# A minibinder across the helices and strands of a DUF721 protein

One phenylalanine stood out at this site, an aromatic ring on a helix among aliphatic and charged neighbours. It belonged to our target, a DUF721 domain-containing protein from Ilumatobacter. Every structure and binding effect here was computed, and none was measured.

The target sequence: MDDPVPITRSLDNIMKSLRGTDRIQVGGLFSKWDDAVGAQISAHVKPIKLDKGTLLVEADEAAWATQVKFLSDTIISRLHDVARVDIDRVEVRVKSARRGR

The starting minibinder, 89 residues long: SSEEEEANKKLAEYMKLADDLFKYLAKQFKKGEKYISLDVLEFTLDFAKDVLEEAEKLPKYSKDEKKLKKIRDQIKEIEKMIKEAKAAQ

In silico complex, binder last:
């Protein structure tokens, strides 16, 4: 079946194909992370994933994880304003140094 | 039509986001950053592939071979980053 040539895409079809707002929010979060949290946090804390309103980040050491926990509400507000992403909570873990575990 | 114009605007936004994501990843990867999440790499790859597929279907973009080639090249680079990231474990 040599397929019919697609003529027109509706906005709904494009949104479904690109998974709509969730992908835009996630993409904005990753691409604008440095701007949202600032150079000092972004040098030590990286976004890992956004799942159902929970942003998982990883800090390179415990002191930075503590700082992120303290600043969670500020980070959420900045991500909303800068990256246009809605975050309910931030979860922080420290980069594992374990080998063989 | 109005619907096609809105679709073009949305796709243009998505293309810019894909480009911004790629630039972010390329910058981090050049530094040899061990923090780059495989989840972020794979998210960007899947998104860029979907953006390319939609760009190839809309008349405004399907004829813009420079833009299509740029996205295809970016996809290949992300695939290389994923392969290297998996090899480094």
């Amino acid at each position: 079946m040599d397929d019919p040539v697609p003529i027109t895409r509706s906005l709904d079809n494009i949104m479904k194909s690109l998974r709509g707002t969730d992908r835009i929010q996630v993409g904005g979060l990753f691409s604008k992370w440095d701007d949202a949290v600032g150079a000092q946090i972004s040098a030590h804390v990286k976004p890992i994933k956004l799942d159902k309103g929970t942003l998982l980040v990883e800090a390179d050491e415990a002191a930075w994880a503590t700082q992120v926990k303290f600043l969670s509400d500020t980070i959420i507000s900045r991500l909303h304003d800068v990256a246009r992403v809605d975050i309910d909570r931030v979860e922080v873990r420290v980069k594992s140094a374990r080998r063989g575990r | 039509s109005s619907e096609e114009e809105e679709a073009n605007k949305k796709l243009a936004e998505y293309m810019k986001l894909a480009d911004d994501l790629f630039k972010y990843l390329a910058k981090q990867f050049k530094k040899g950053e061990k923090y780059i999440s495989l989840d972020v790499l794979e998210f960007t790859l899947d998104f860029a592939k979907d953006v390319l597929e939609e760009a190839e279907k809309l008349p405004k973009y399907s004829k813009d071979e420079k833009k299509l080639k740029k996205i295809r090249d970016q996809i290949k680079e992300i695939e290389k980053m994923i392969k290297e990231a998996k090899a480094a474990q």

That phenylalanine was the target's F30, and the binder approached it with L21 from helix 1 and with V40 and F43 from helix 2. A script chose the substitutions, and each variant was compared with the parent sequence, meaning the best design up to that point.

## The binder's helices and flanking loops

We begin with Y14L/D39Y/L58D, for which predicted affinity was higher. On helix 2, D39 had only grazed the target's I48 and K49, whereas tyrosine packed against target F30 and K49 and hydrogen-bonded to the L50 backbone. On helix 1, L14 kept target L18 and I24 but lost I14. Loop position 58 traded packing on target I14 for a salt bridge with R9. Either new polar bond may have helped, and all three substitutions entered the parent sequence.

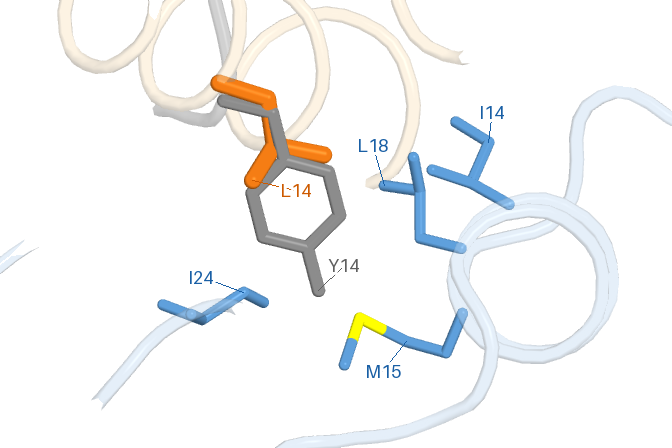
Y14L beside target I14, M15, L18 and I24, with the old side chain gray, the new one orange and target residues blue. Only one of the repeated predictions is pictured each time, with dashes for its possible hydrogen bonds; the text follows the consensus of the predictions, so the two can differ.

Y39E/F47W was strongly disfavored by the calculation, which could not place the binder reliably. F47, on helix 2, had merely brushed target R23. Glutamate removed the ring that had covered target F30, a plausible cost, though tryptophan's bulk may also have mattered.

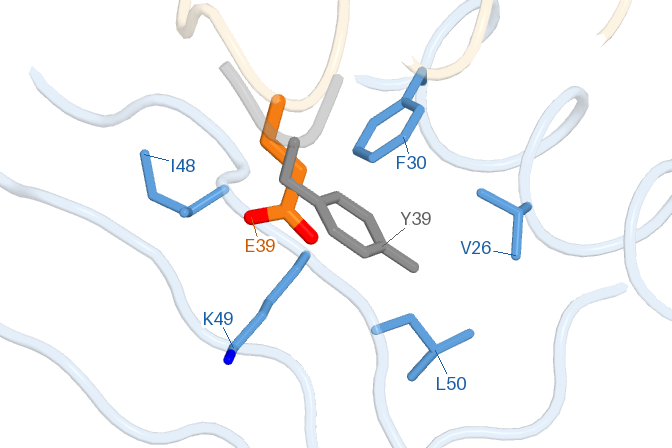
Y39E near target F30, K49 and L50.

With A7E/Y24E/E33R, predicted affinity was far lower, and no dependable complex emerged. On helix 1, A7 had rested on target S10, and Y24 on F30 and S31. In the loop, E33 had paired with target K46 and K95. Charging two packing positions while reversing a complementary charge offered several possible causes.

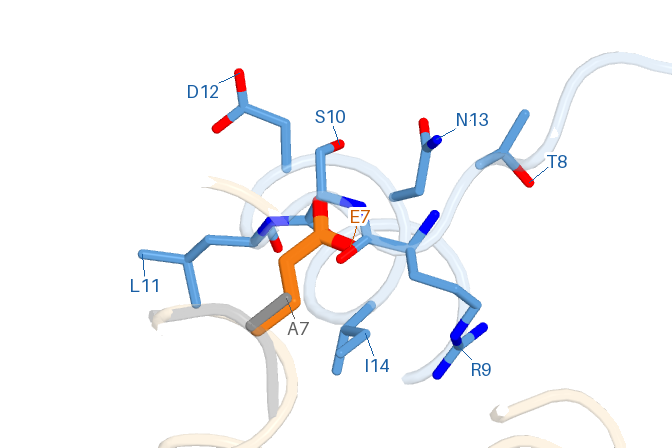
A7E, overlaid on the parent's pose, near target R9, S10 and L11.

Y35W/D50E left predicted affinity essentially unchanged. Loop residue Y35 had skimmed target K46, while tryptophan lay against K46, E58 and K95. On helix 2, either acid at position 50 packed against target L18 and paired with R23. Elsewhere, binder F43 gained target F30, and binder D46 lost its backbone hydrogen bond to target R23. Extra packing thus brought no net gain, and the parent sequence stayed.

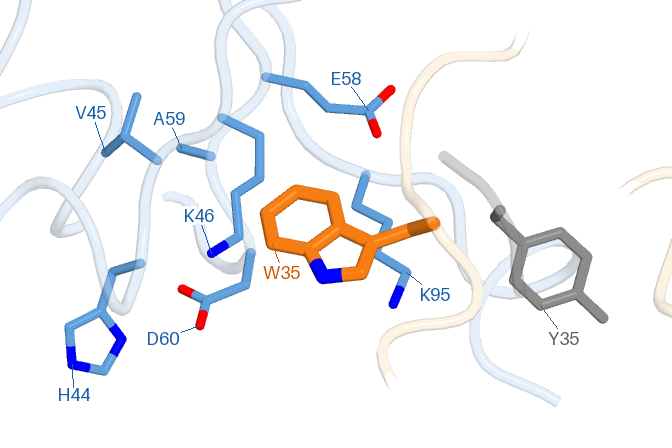
Y35W beside target K46, E58 and K95.

## The face of helix 2 and its surroundings

The F43E/F47Y/D58A variant was much less likely to bind, by the model, and its placement was uncertain. F43 had lain over target R23, V26 and G27, where glycine left room for a flat ring. Glutamate probably suited that surface poorly, but alanine also removed the acid that had paired with target R9, and position 47 gained a hydroxyl.

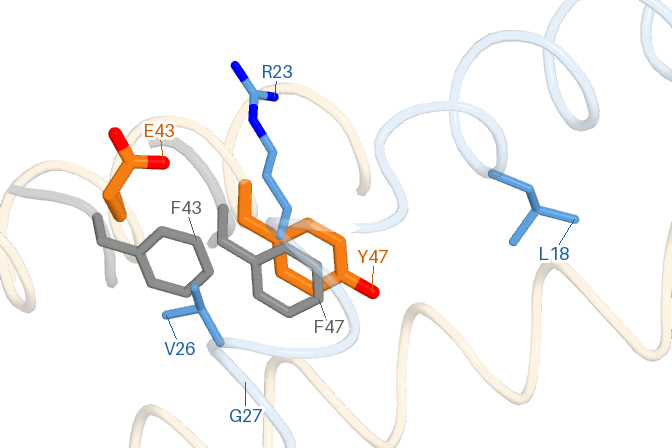
F43E/F47Y near target L18, R23, V26 and G27.

The modelled interface deteriorated sharply with F47Y/D50E, leaving no trustworthy arrangement. Recall that E50, alongside W35, had preserved the contacts with target L18 and R23. Suspicion therefore fell on F47Y, although the faint contact between F47 and target R23 did not explain such sensitivity.

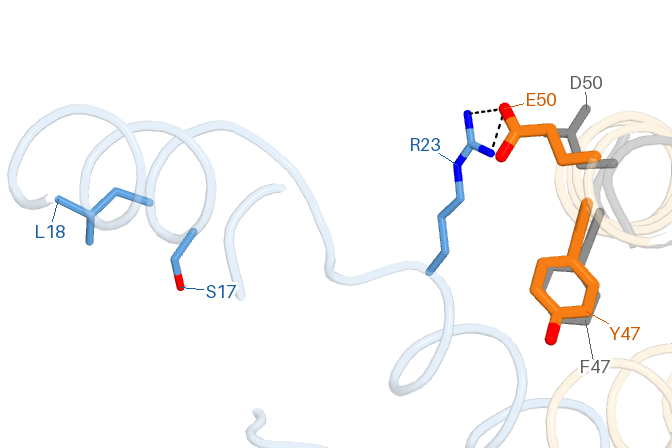
F47Y/D50E beside target S17, L18 and R23.

Next came K27L/E33D/Y39R, with much lower predicted affinity. Leucine removed helix 1's salt bridge to target D34, and the shorter D33 hardly reached target K46, losing both of its predecessor's salt bridges. Arginine replaced tyrosine's packing and hydrogen bond with a positive charge beside target K49. Binder S37 also let go of target I48. New contacts with target F30 and R19 apparently could not compensate.

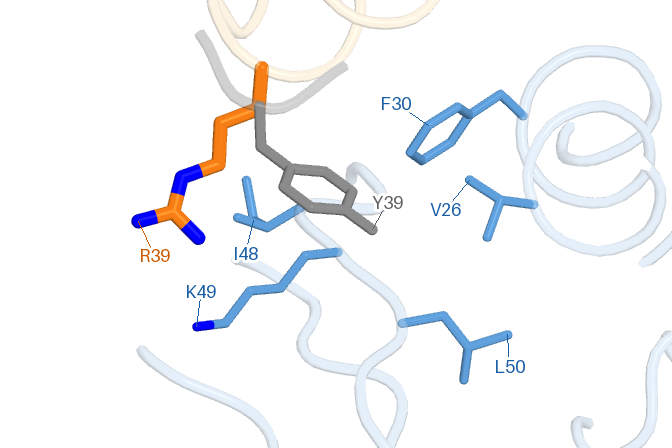
Y39R near target F30, I48 and K49.

The calculation heavily disfavored Y39V/D58N and settled on no clear binding mode. Valine was hydrophobic but presumably too short to span target F30 and K49, and it had no hydroxyl to offer L50. Asparagine kept aspartate's size without the charge that had attracted target R9.

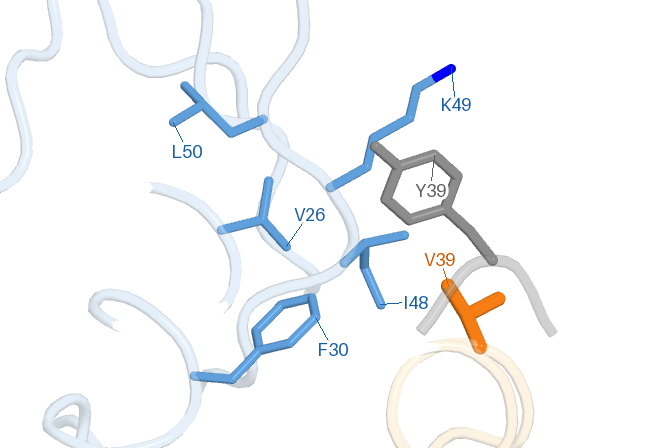
Y39V beside target F30, K49 and L50.

For K10L/Y39S/D58Q, binding was far less likely, by the model, and the complex was unresolved. K10, on helix 1, had packed against target L11 and M15. Serine retained a hydroxyl without tyrosine's ring or reach, and glutamine could not form a salt bridge with target R9. Any of these changes could have contributed.

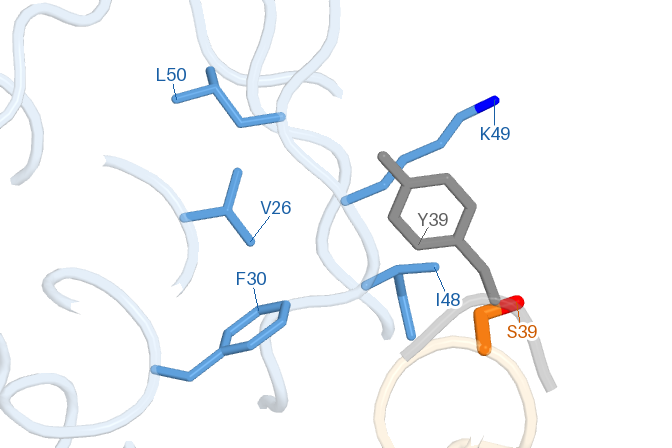
Y39S near target F30, K49 and L50.

## The packing surfaces of both helices

K10Y/D20T/E33D lowered predicted affinity greatly and gave no credible docking. D20, on helix 1, had made only glancing contact with target S31. Likelier causes were a rigid ring replacing flexible lysine against target L11 and M15, or a shorter acid facing target K46 and K95.

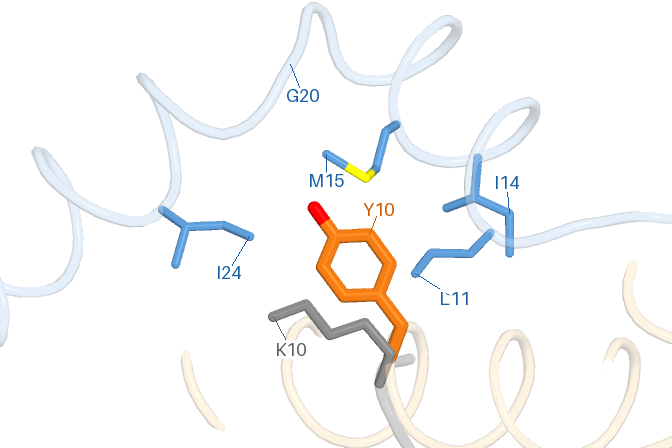
K10Y beside target L11, I14 and M15.

Now consider L25A/V40A, with which the modelled interface improved. Position 25, on helix 1, had no persistent target contact before or after. A40 touched target F30 just as valine had, and binder Y39 lost its hydrogen bond to target L50. These contacts did not explain the gain, though smaller side chains may have let the helices settle differently. This variant became the parent sequence.

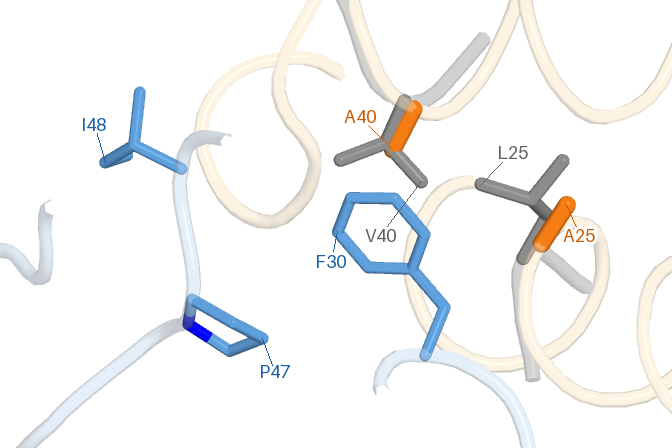
L25A/V40A with target F30, P47 and I48.

L17A/F43Y was strongly disfavored by the calculation, with no reliable bound structure. L17, on helix 1, had covered target I24 and G27, while F43 had spanned target R23, V26, G27 and F30. Removing carbon from one side of this patch and adding a hydroxyl on the other may have spoiled a close fit.

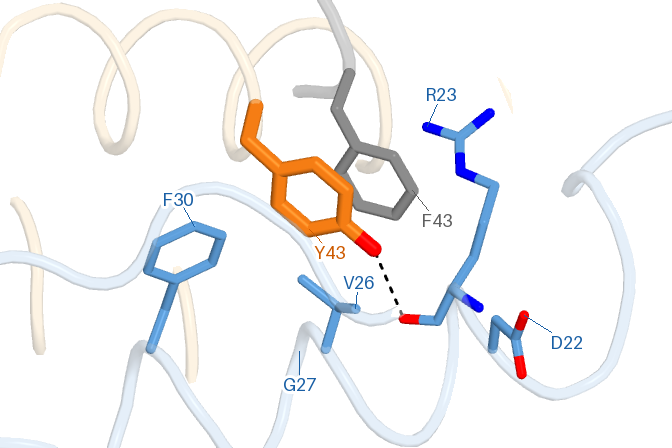
F43Y near target R23, V26, G27 and F30.

Predicted affinity fell steeply with A7V/A40V. On helix 1, V7 met target I7 and T8 instead of S10, and binder K10 lost target M15, suggesting that the branched side chain shifted the local packing. The restored V40 still touched target F30. A preference for alanine there would fit the earlier result, but neither variant isolated it.

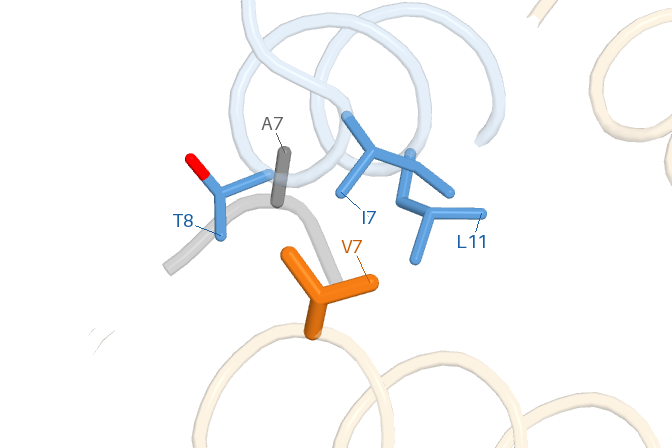
A7V near target I7, T8 and L11, with the parent binder overlaid on the new pose.

A7V/L14I/D46Y made binding much less likely, by the model, and left the binder's position undetermined. Valine again enlarged the residue beside target S10, and isoleucine moved a branch point in the side chain facing target L18 and I24. On helix 2, tyrosine replaced an acid that had shared a backbone hydrogen bond with target R23. Their effects could not be separated.

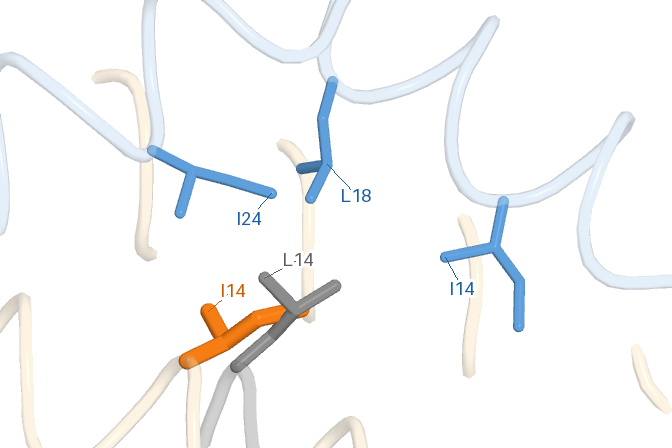
L14I, overlaid on the parent's pose, near target I14, L18 and I24.

## The acidic edge and the neighbouring core

With D50A/E54D, the modelled interface deteriorated severely. Alanine still touched target L18 but gave up salt bridges to R19 and R23. A turn further along helix 2, D54 kept contact with target I14 and the hydrogen bond to S17, but no longer packed against that serine. Binder K10 also lost target M15. The missing charge pairing seemed the most natural explanation.

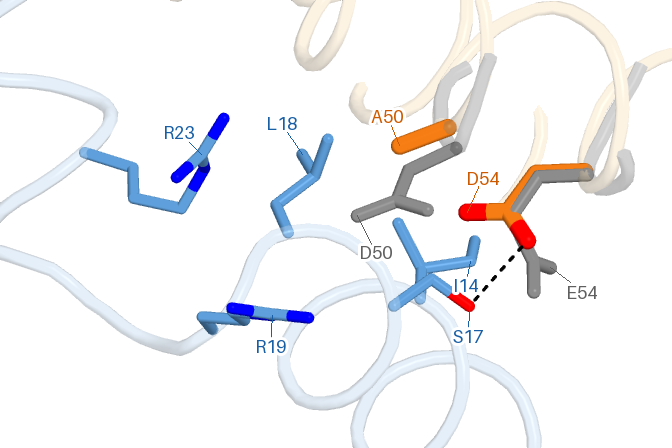
D50A/E54D beside target S17, L18, R19 and R23.

The L14Y/F29A/Y39H variant had far lower predicted affinity and no well-defined complex. Y14 restored the starting residue beside target L18 and I24, and histidine offered target F30 a smaller, more polar ring. F29, on helix 1, had lacked lasting target contacts, so any effect there was probably indirect.

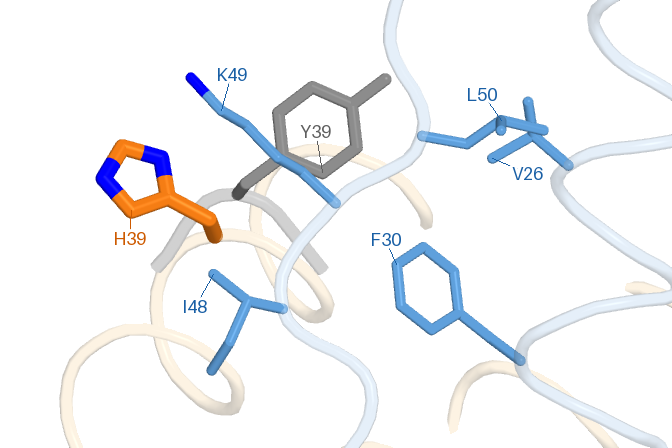
Y39H, overlaid on the parent's pose, near target F30, K49 and L50.

E33P/D46E was favored by the calculation and became the parent sequence. By this stage E33 no longer held the target steadily, and neither did proline. Position 46 exchanged its backbone hydrogen bond with target R23 for a light touch. The contacts offered no clear reason for the gain, although proline may have stiffened the loop in a useful shape.

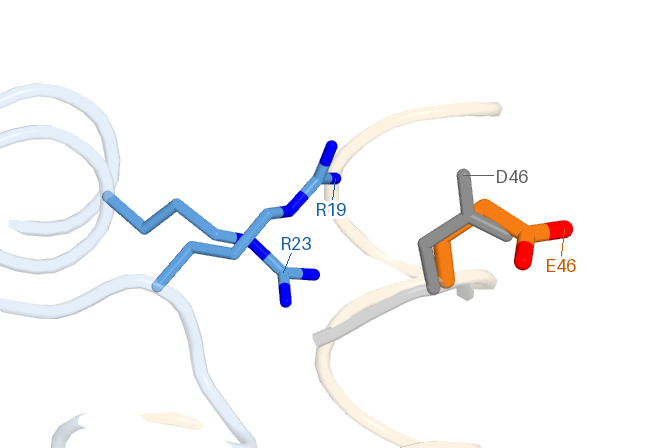
D46E beside target R19 and R23.

L21I/Q28M was much less likely to bind, by the model. On helix 1, L21 had packed against target G27 and S31, whereas isoleucine reached only G27. Position 28 grazed target D34 either way. Binder S37 lost its packing on target I48, while contacts appeared elsewhere with target F30, R19 and R9. Leucine's shape may have fitted better than that of its isomer.

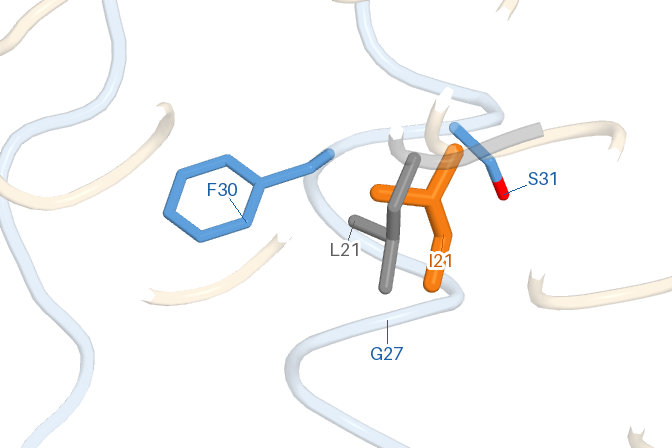
L21I near target G27, F30 and S31.

## The whole interface

The best design carried Y14L/L25A/E33P/D39Y/V40A/D46E/L58D. Its interface was confidently modelled, and its predicted affinity was far higher than at the start.

Its sequence: SSEEEEANKKLAELMKLADDLFKYAAKQFKKGPKYISLYALEFTLEFAKDVLEEAEKDPKYSKDEKKLKKIRDQIKEIEKMIKEAKAAQ

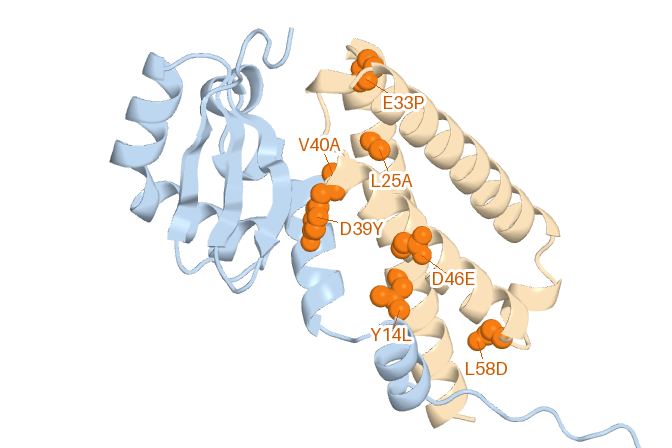
The final complex, with the target pale blue, the binder pale orange and side chains that differ from the start as orange spheres.

So what did this target want? Because substitutions came in groups, the preferences at single positions remained inferences. Around target F30, the predictions favored tyrosines at binder positions 24 and 39 and a small alanine at 40, with binder S37 and Y39 hydrogen-bonding to the target's strand backbone at I48 and L50. Across the target's helical surface, they favored binder leucines at 14, 17 and 21 and phenylalanine at 43, flanked by A7 and K10.

At the edges, they favored complementary charges: acids at binder positions 50 and 54 facing target R23 and R9, and binder K27 facing target D34. Aspartate at 58 also accompanied every gain, although its salt bridge was absent from the final model. The changes to avoid, by these predictions, were replacing the binder's Y39, enlarging positions 7 or 47, putting polar groups at 43, and removing the acids that faced the target's arginines.